Interviewer: The target is a YbaB/EbfC DNA-binding family protein from Micromonospora, with this sequence: MLGRDLDDAERWVADWSASISERAERARRLAERVAELIGSAEAAGGLVEVRVDSGGALVALHLDDRLTGWPAARVEREIMTALRRAQAGLTDRVAAAVADTVGADSETGRAVLDGYDRRFPAPDDGSPGARGAR

The starting design is a 76-residue minibinder: PRLRVDLSDWSPRDRRVFREALRRASEFPGRREAFAVAAESAGRFDDPANAILMLAIFELALERHGRLEPSLFEIR

Predicted starting complex, target first:
């Protein structure tokens, strides 16, 4: 039954606990942080609240009863505003996690952030505050 | 020895994205071009955490073997 010991040694290449690559370990930590991210945002003065997961999918929506009587089209616009804000907030949180783990200049970090920028582009209204007013 | 990769918690779509990225990247002998395919594929994942894990797995394989080939992996 000596094959078990050899198999364990041979499996160390893909095993995170057997890896000595600092870059791979930092990327694993980034993935763990991203998997737990929740983006949240408000619109309509706080009457609309949205939460999204790290992929940008809507996981919670709260509509305050004070919205009763608003035109449906207005409520729809406020929901979409909150959603886009929540998604843009994900990009900022991912950028911070990238800087803390793999580094903003790493190939992995740039690939991750480019992907988020493609999925959740900042509003192009000519106002920097719409993207970076934090 | 093959790199053991556990994708059992991944959605069926994200598993497909991973396998296709590996196939496409394996068509390139150079490390830079192979990783560029992986980086482009990262945007196709439903779960960005899975994309990050793919990039880490590919980086490890490239560091250890200098190339990406499906034969380097045992995937679940």

How does it sit?

Designer: The structures and binding outcomes here are computed estimates, and none has been measured. The binder's third helix makes most of the contact. Its Pro48 and Ala49 meet the target around Ser54 and Ala35, while its Ile52 rests on the target's Leu30, Ala31, Val34 and Val112. Further along, binder Leu55 touches target Thr108, and binder Glu59 and Glu63 form salt bridges with target Arg23.

Interviewer: Is predicted binding enhanced by F35G?

Designer: No, it is diminished. Phe35, in the binder's second helix, lies against target Glu107, whereas glycine makes no lasting contact. Binder Glu59 also loses its hydrogen bond to target Thr108. The ring may help steady this edge of the interface.

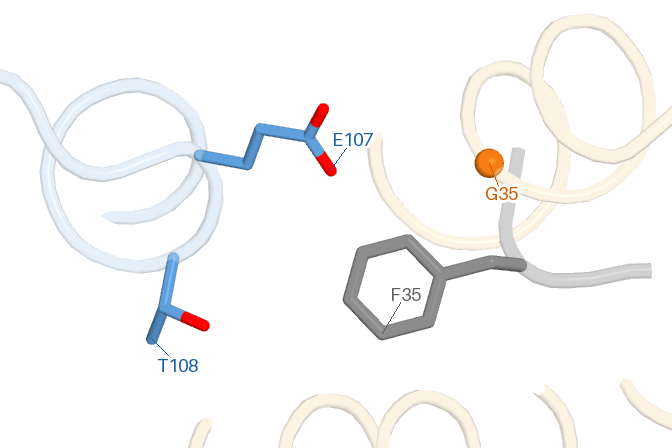
F35G near target Glu107 and Thr108, with the old side chain gray, the new one orange and target residues blue. In every panel, a dashed line is a polar contact in that particular model; the description keeps to bonds found in a majority of the models.

Interviewer: Does P1Y + F45S gain or lose affinity against the parent sequence, our best design so far?

Designer: Neither; predicted affinity is conserved, and we keep the parent. Binder position 1 has no stable contact with either residue. In a binder loop, Ser45 lacks the backbone hydrogen bond that Phe45 makes to target Arg119, so that bond seems dispensable.

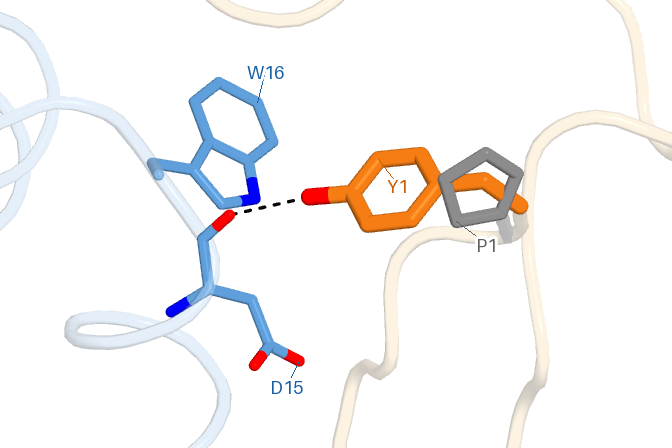
P1Y near target Asp15 and Trp16, with the old binder overlaid on the new pose.

Interviewer: True or false: L55H would boost affinity.

Designer: False; predicted affinity goes down. The binder shifts, and its histidine reaches target Ala111 and Val112 as well as Thr108. Touching more residues need not help: a polar ring probably suits this largely nonpolar patch less well than leucine.

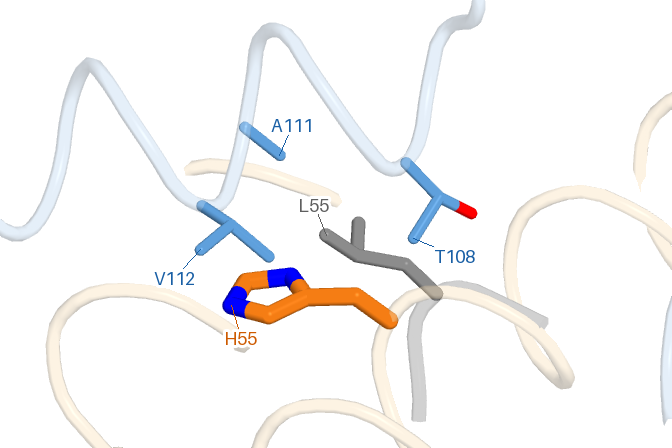
L55H beside target Thr108, Ala111 and Val112.

Interviewer: Does A56K + E59D improve binding?

Designer: No, predicted binding is greatly diminished, and the mutant has no reliable pose. In the parent, binder Ala56 sits against target Trp16, and Glu59 links target Arg23 and Thr108. Lysine adds bulk and positive charge near target arginines, while aspartate shortens the acid's reach. This pair cannot tell us which matters.

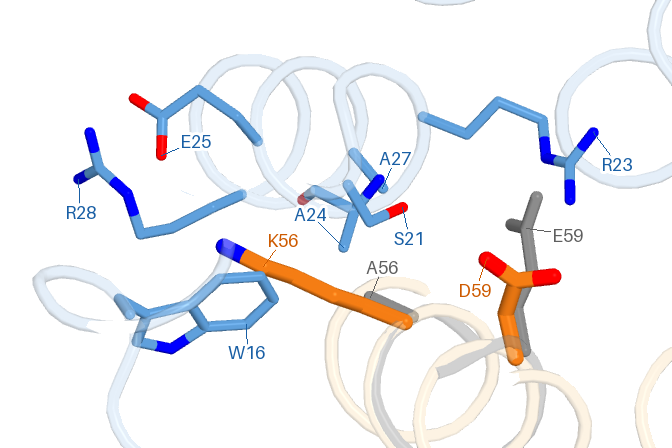
A56K + E59D overlaid on the parent's pose, near target Trp16, Arg23, Ala27 and Arg28.

Interviewer: Is affinity gained or lost with L55K?

Designer: A great deal is predicted to be lost. Leucine's contact with target Thr108 gives way to an uncertain binding mode. A likely reason is the cost of stripping water from a charged group to bury it against nonpolar surface.

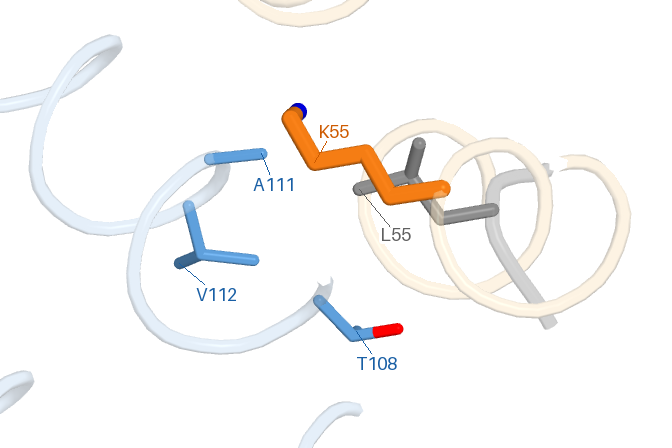
L55K beside target Thr108, Ala111 and Val112.

Interviewer: True or false: F35Y + A39G would raise affinity.

Designer: False; computed affinity falls, with no trustworthy pose. Binder Phe35 normally leans on target Glu107, and Ala39 grazes target Ala111. The added hydroxyl could fit poorly, or glycine could loosen the binder's second helix.

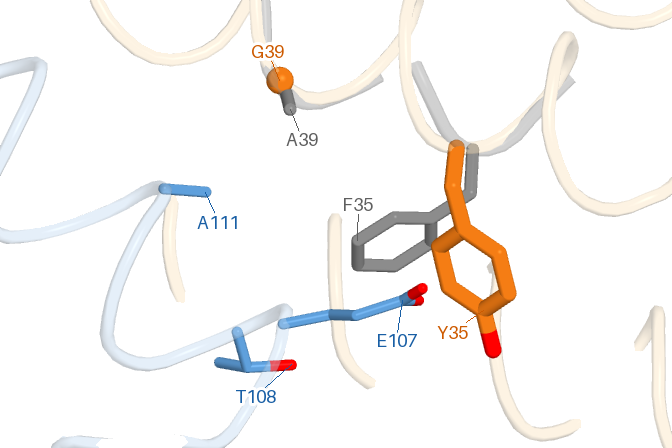
F35Y + A39G overlaid on the parent's pose, near target Glu107, Thr108 and Ala111.

Interviewer: Is binding enhanced by L55Q?

Designer: No, it is predicted to weaken, and the placement is again uncertain. Glutamine is neutral and roughly leucine's size, so charge alone cannot explain this position. The patch around target Thr108 appears to prefer hydrocarbon to a polar side chain.

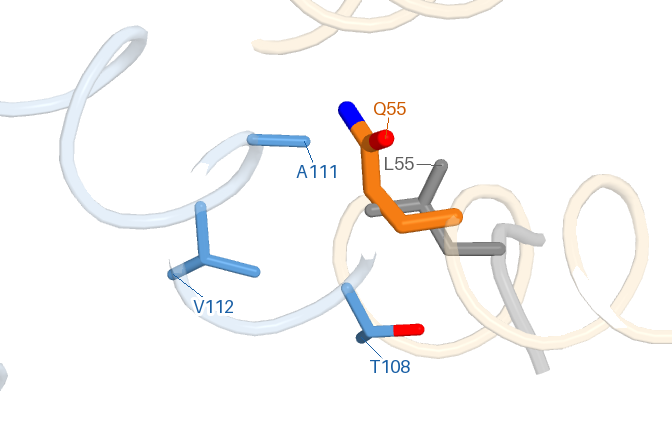
L55Q beside target Thr108, Ala111 and Val112.

Interviewer: Which way does affinity move with A49M + E59Q?

Designer: Down, in the prediction, and no convincing pose emerges. Methionine might crowd the spot where binder Ala49 meets target Ala35. Glutamine can still hydrogen-bond but cannot keep Glu59's salt bridge with target Arg23. Either could be responsible.

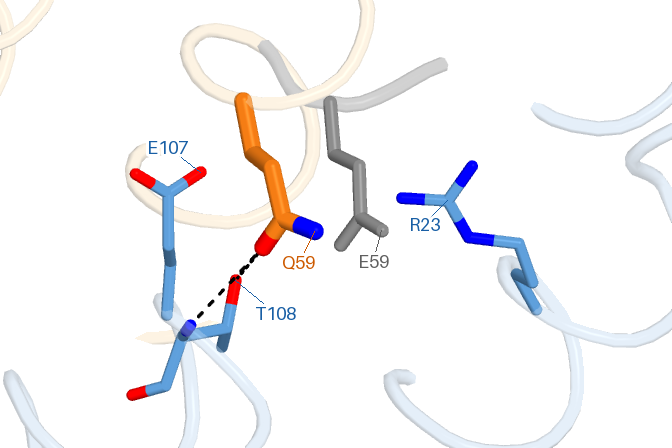
E59Q near target Arg23, Glu107 and Thr108.

Interviewer: True or false: L60I would strengthen binding.

Designer: True, predicted affinity goes up, and this becomes the parent sequence. Leu60, in the binder's third helix, only brushes target Ser19. With isoleucine the binder repositions, and the side chain nestles against target Ile20 and Arg23. Branching closer to the backbone may give a better fit to that helix.

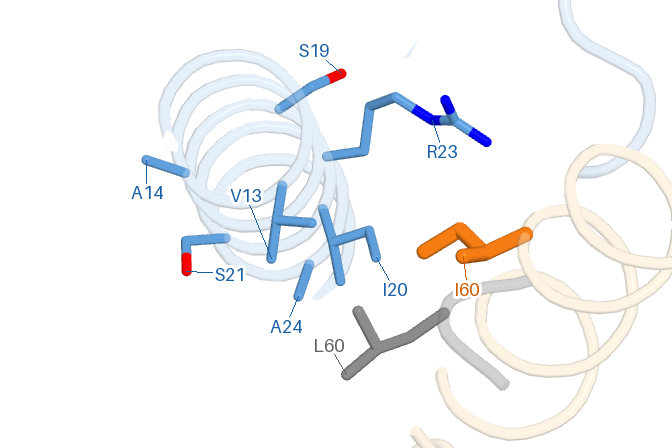
L60I near target Ser19, Ile20, Arg23 and Ala24.

Interviewer: Does I52V + L53Y enhance binding?

Designer: No, modelled binding is diminished. Binder Val52 keeps isoleucine's partners, target Leu30, Ala31 and Val34, and adds Val112. But where binder Leu53 lies on target Ala27 and Arg28, tyrosine only skims Ala31. The pose also moves, bringing binder Arg31 near the similarly charged target Arg23. Poorer packing and repulsion may both contribute.

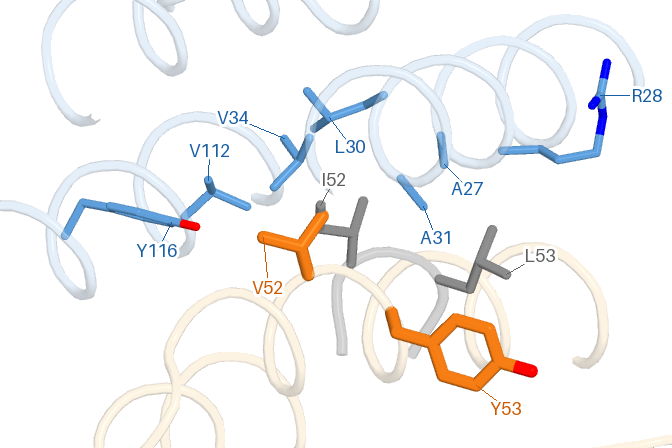
I52V + L53Y near target Ala27, Arg28, Leu30, Ala31 and Val34.

Interviewer: Does I57Y + E59D gain or lose affinity?

Designer: It gains predicted affinity, and both substitutions carry forward. Binder Ile57 makes no lasting contact, while tyrosine lightly touches target Ala24 and Arg28. In the parent's shifted pose, binder Glu59 engages target Glu107 and Thr108. Aspartate keeps a hydrogen bond to Thr108 and restores the salt bridge to target Arg23, although binder Leu55 lets go of Thr108. The bridge may help, but neither substitution is isolated.

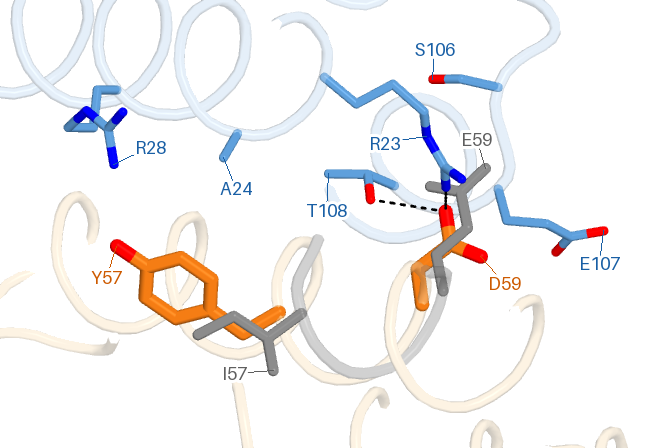
I57Y + E59D near target Arg23, Ala24, Arg28, Glu107 and Thr108.

Interviewer: True or false: A56K + Y57V would boost affinity.

Designer: False; predicted affinity drops sharply, leaving no dependable pose. Binder Ala56 lies just within reach of target Ala27 and Thr108, perhaps with no room for lysine. Two heavy losses now share A56K, which makes it suspect, though removing the binder's Tyr57 could also matter.

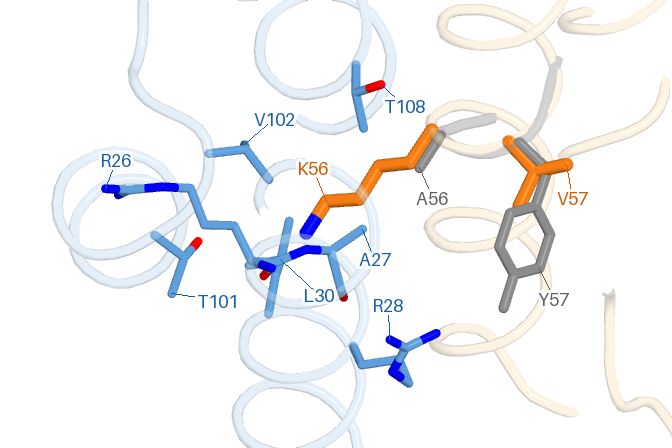
A56K + Y57V overlaid on the parent's pose, near target Ala27, Arg28, Leu30 and Thr108.

Interviewer: Is binding improved by N50P + R64Q?

Designer: Yes, it is predicted to improve, and both join the parent sequence. Binder position 50 makes no steady contact before or after, and Gln64 rests on target Trp16 and Ile20 just as arginine does. The contacts don't explain the gain. Proline might stiffen the start of the third helix, or shedding a positive charge near target Arg23 might help.

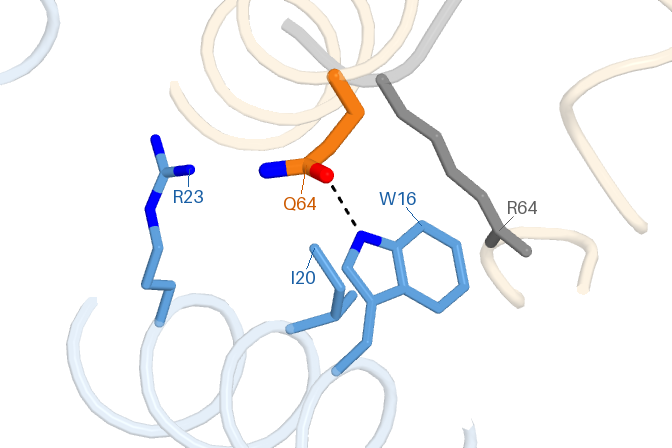
R64Q near target Trp16, Ile20 and Arg23.

Interviewer: What happens to affinity with F35L + I52M?

Designer: It suffers a large predicted loss. Binder Leu35 scarcely reaches target Glu107 and Ala111, which phenylalanine covers. Met52 touches the same hydrophobic cluster as isoleucine, though it is more flexible, and binder Gln64 slips off target Ile20. A new salt bridge from binder Arg32 to target Glu107 evidently doesn't compensate. Losing the ring would fit the F35G result, but methionine may share the blame.

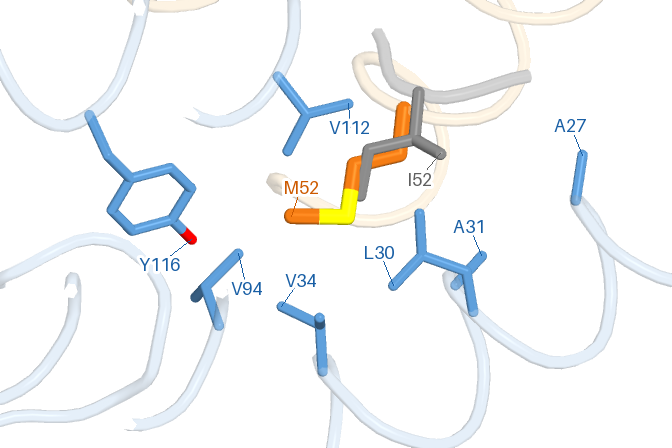
I52M among target Leu30, Ala31, Val34 and Val112.

Interviewer: True or false: D59E + Q64A would increase affinity.

Designer: False; predicted affinity stays about level, so the parent stands. Binder Glu59 gives up the bridge to target Arg23 and approaches the negative target Glu107, while still hydrogen-bonding to Thr108. Binder Ala64 keeps target Trp16 but loses Ile20. In return, binder Arg31 pairs with Glu107 and binder Leu55 regains Thr108, so the changes may cancel.

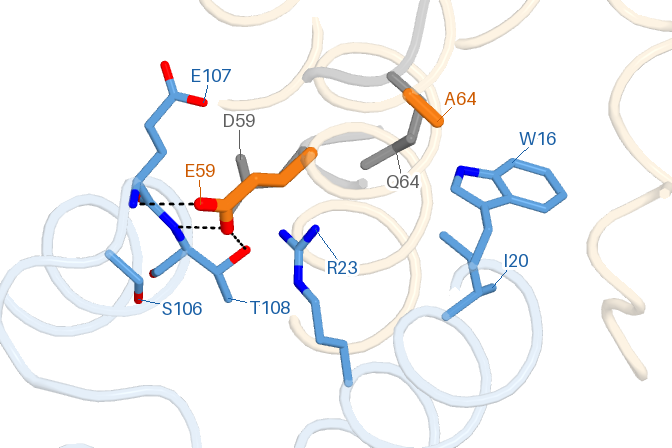
D59E + Q64A near target Trp16, Ile20, Arg23, Glu107 and Thr108.

Interviewer: Does L55I enhance binding?

Designer: No, predicted binding is essentially unaltered, and leucine stays. Isoleucine extends the contact from target Ala111 to Thr108 and Val112, while binder Ile60 loses target Ile20. Unlike the polar replacements, a similarly sized hydrocarbon seems acceptable here.

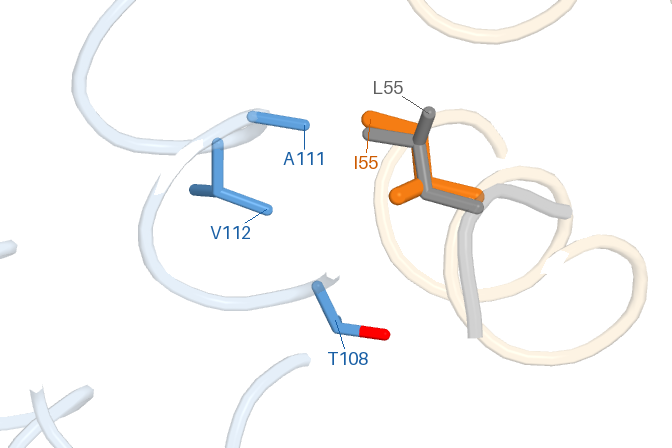
L55I beside target Thr108, Ala111 and Val112.

Interviewer: Does L53A + L55Y gain or lose affinity?

Designer: It loses heavily in the prediction. Binder Ala53 gives up leucine's hold on target Arg28 and Ala31. Tyr55 touches target Ala111 and Val112, but binder Ala49 and Ile60 lose contacts, despite a new bridge from binder Arg31 to target Glu107. Shrinking one side chain while enlarging another may unseat the helix.

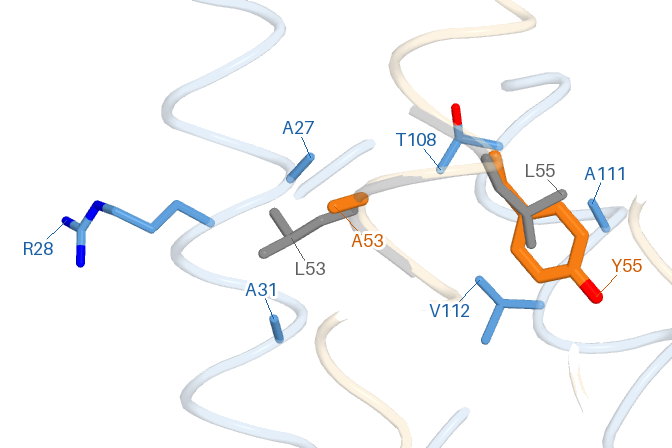
L53A + L55Y near target Arg28, Ala31, Ala111 and Val112.

Interviewer: Which design comes out best overall?

Designer: The one carrying N50P + I57Y + E59D + L60I + R64Q: PRLRVDLSDWSPRDRRVFREALRRASEFPGRREAFAVAAESAGRFDDPAPAILMLAYFDIALEQHGRLEPSLFEIR

It is predicted to bind far better than the starting design, with a confidently modelled interface.

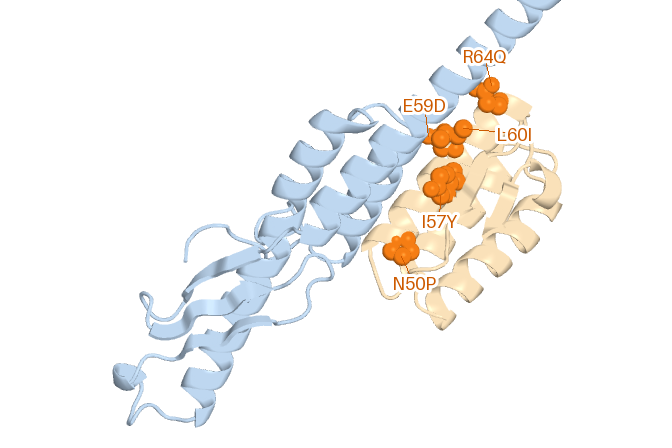
The final complex, with the target pale blue, the binder pale orange and side chains that differ from the start as orange spheres.

Interviewer: So what does this target want from a binder?

Designer: The predictions favor a helix with closely fitted aliphatic side chains. Binder Ile52 covers target Leu30, Ala31, Val34 and Val112, and binder Leu53 lies on target Arg28 and Ala31. Position 55 takes leucine or isoleucine against target Ala111. Isoleucine at 60, against target Ile20, Arg23 and Ala24, is the one improvement traceable to a single substitution. From the second helix, Phe35 covers target Glu107 and Ala111.

The favored polar arrangement has binder Asp59 and Glu63 pairing with target Arg23, and Asp59 hydrogen-bonding to target Thr108, though glutamate at 59 is tolerated alongside Ala64. Pro50, Tyr57 and Gln64 belong to the best design, but each arrives with a partner, so their separate worth is unknown.

The predictions argue against polar or charged residues at binder position 55 and against stripping away Phe35. More tentatively, since the evidence comes from pairs, they favor keeping Ala49 and Ala56 small, leaving Ile52 and Leu53 in place, and retaining an acid at 59.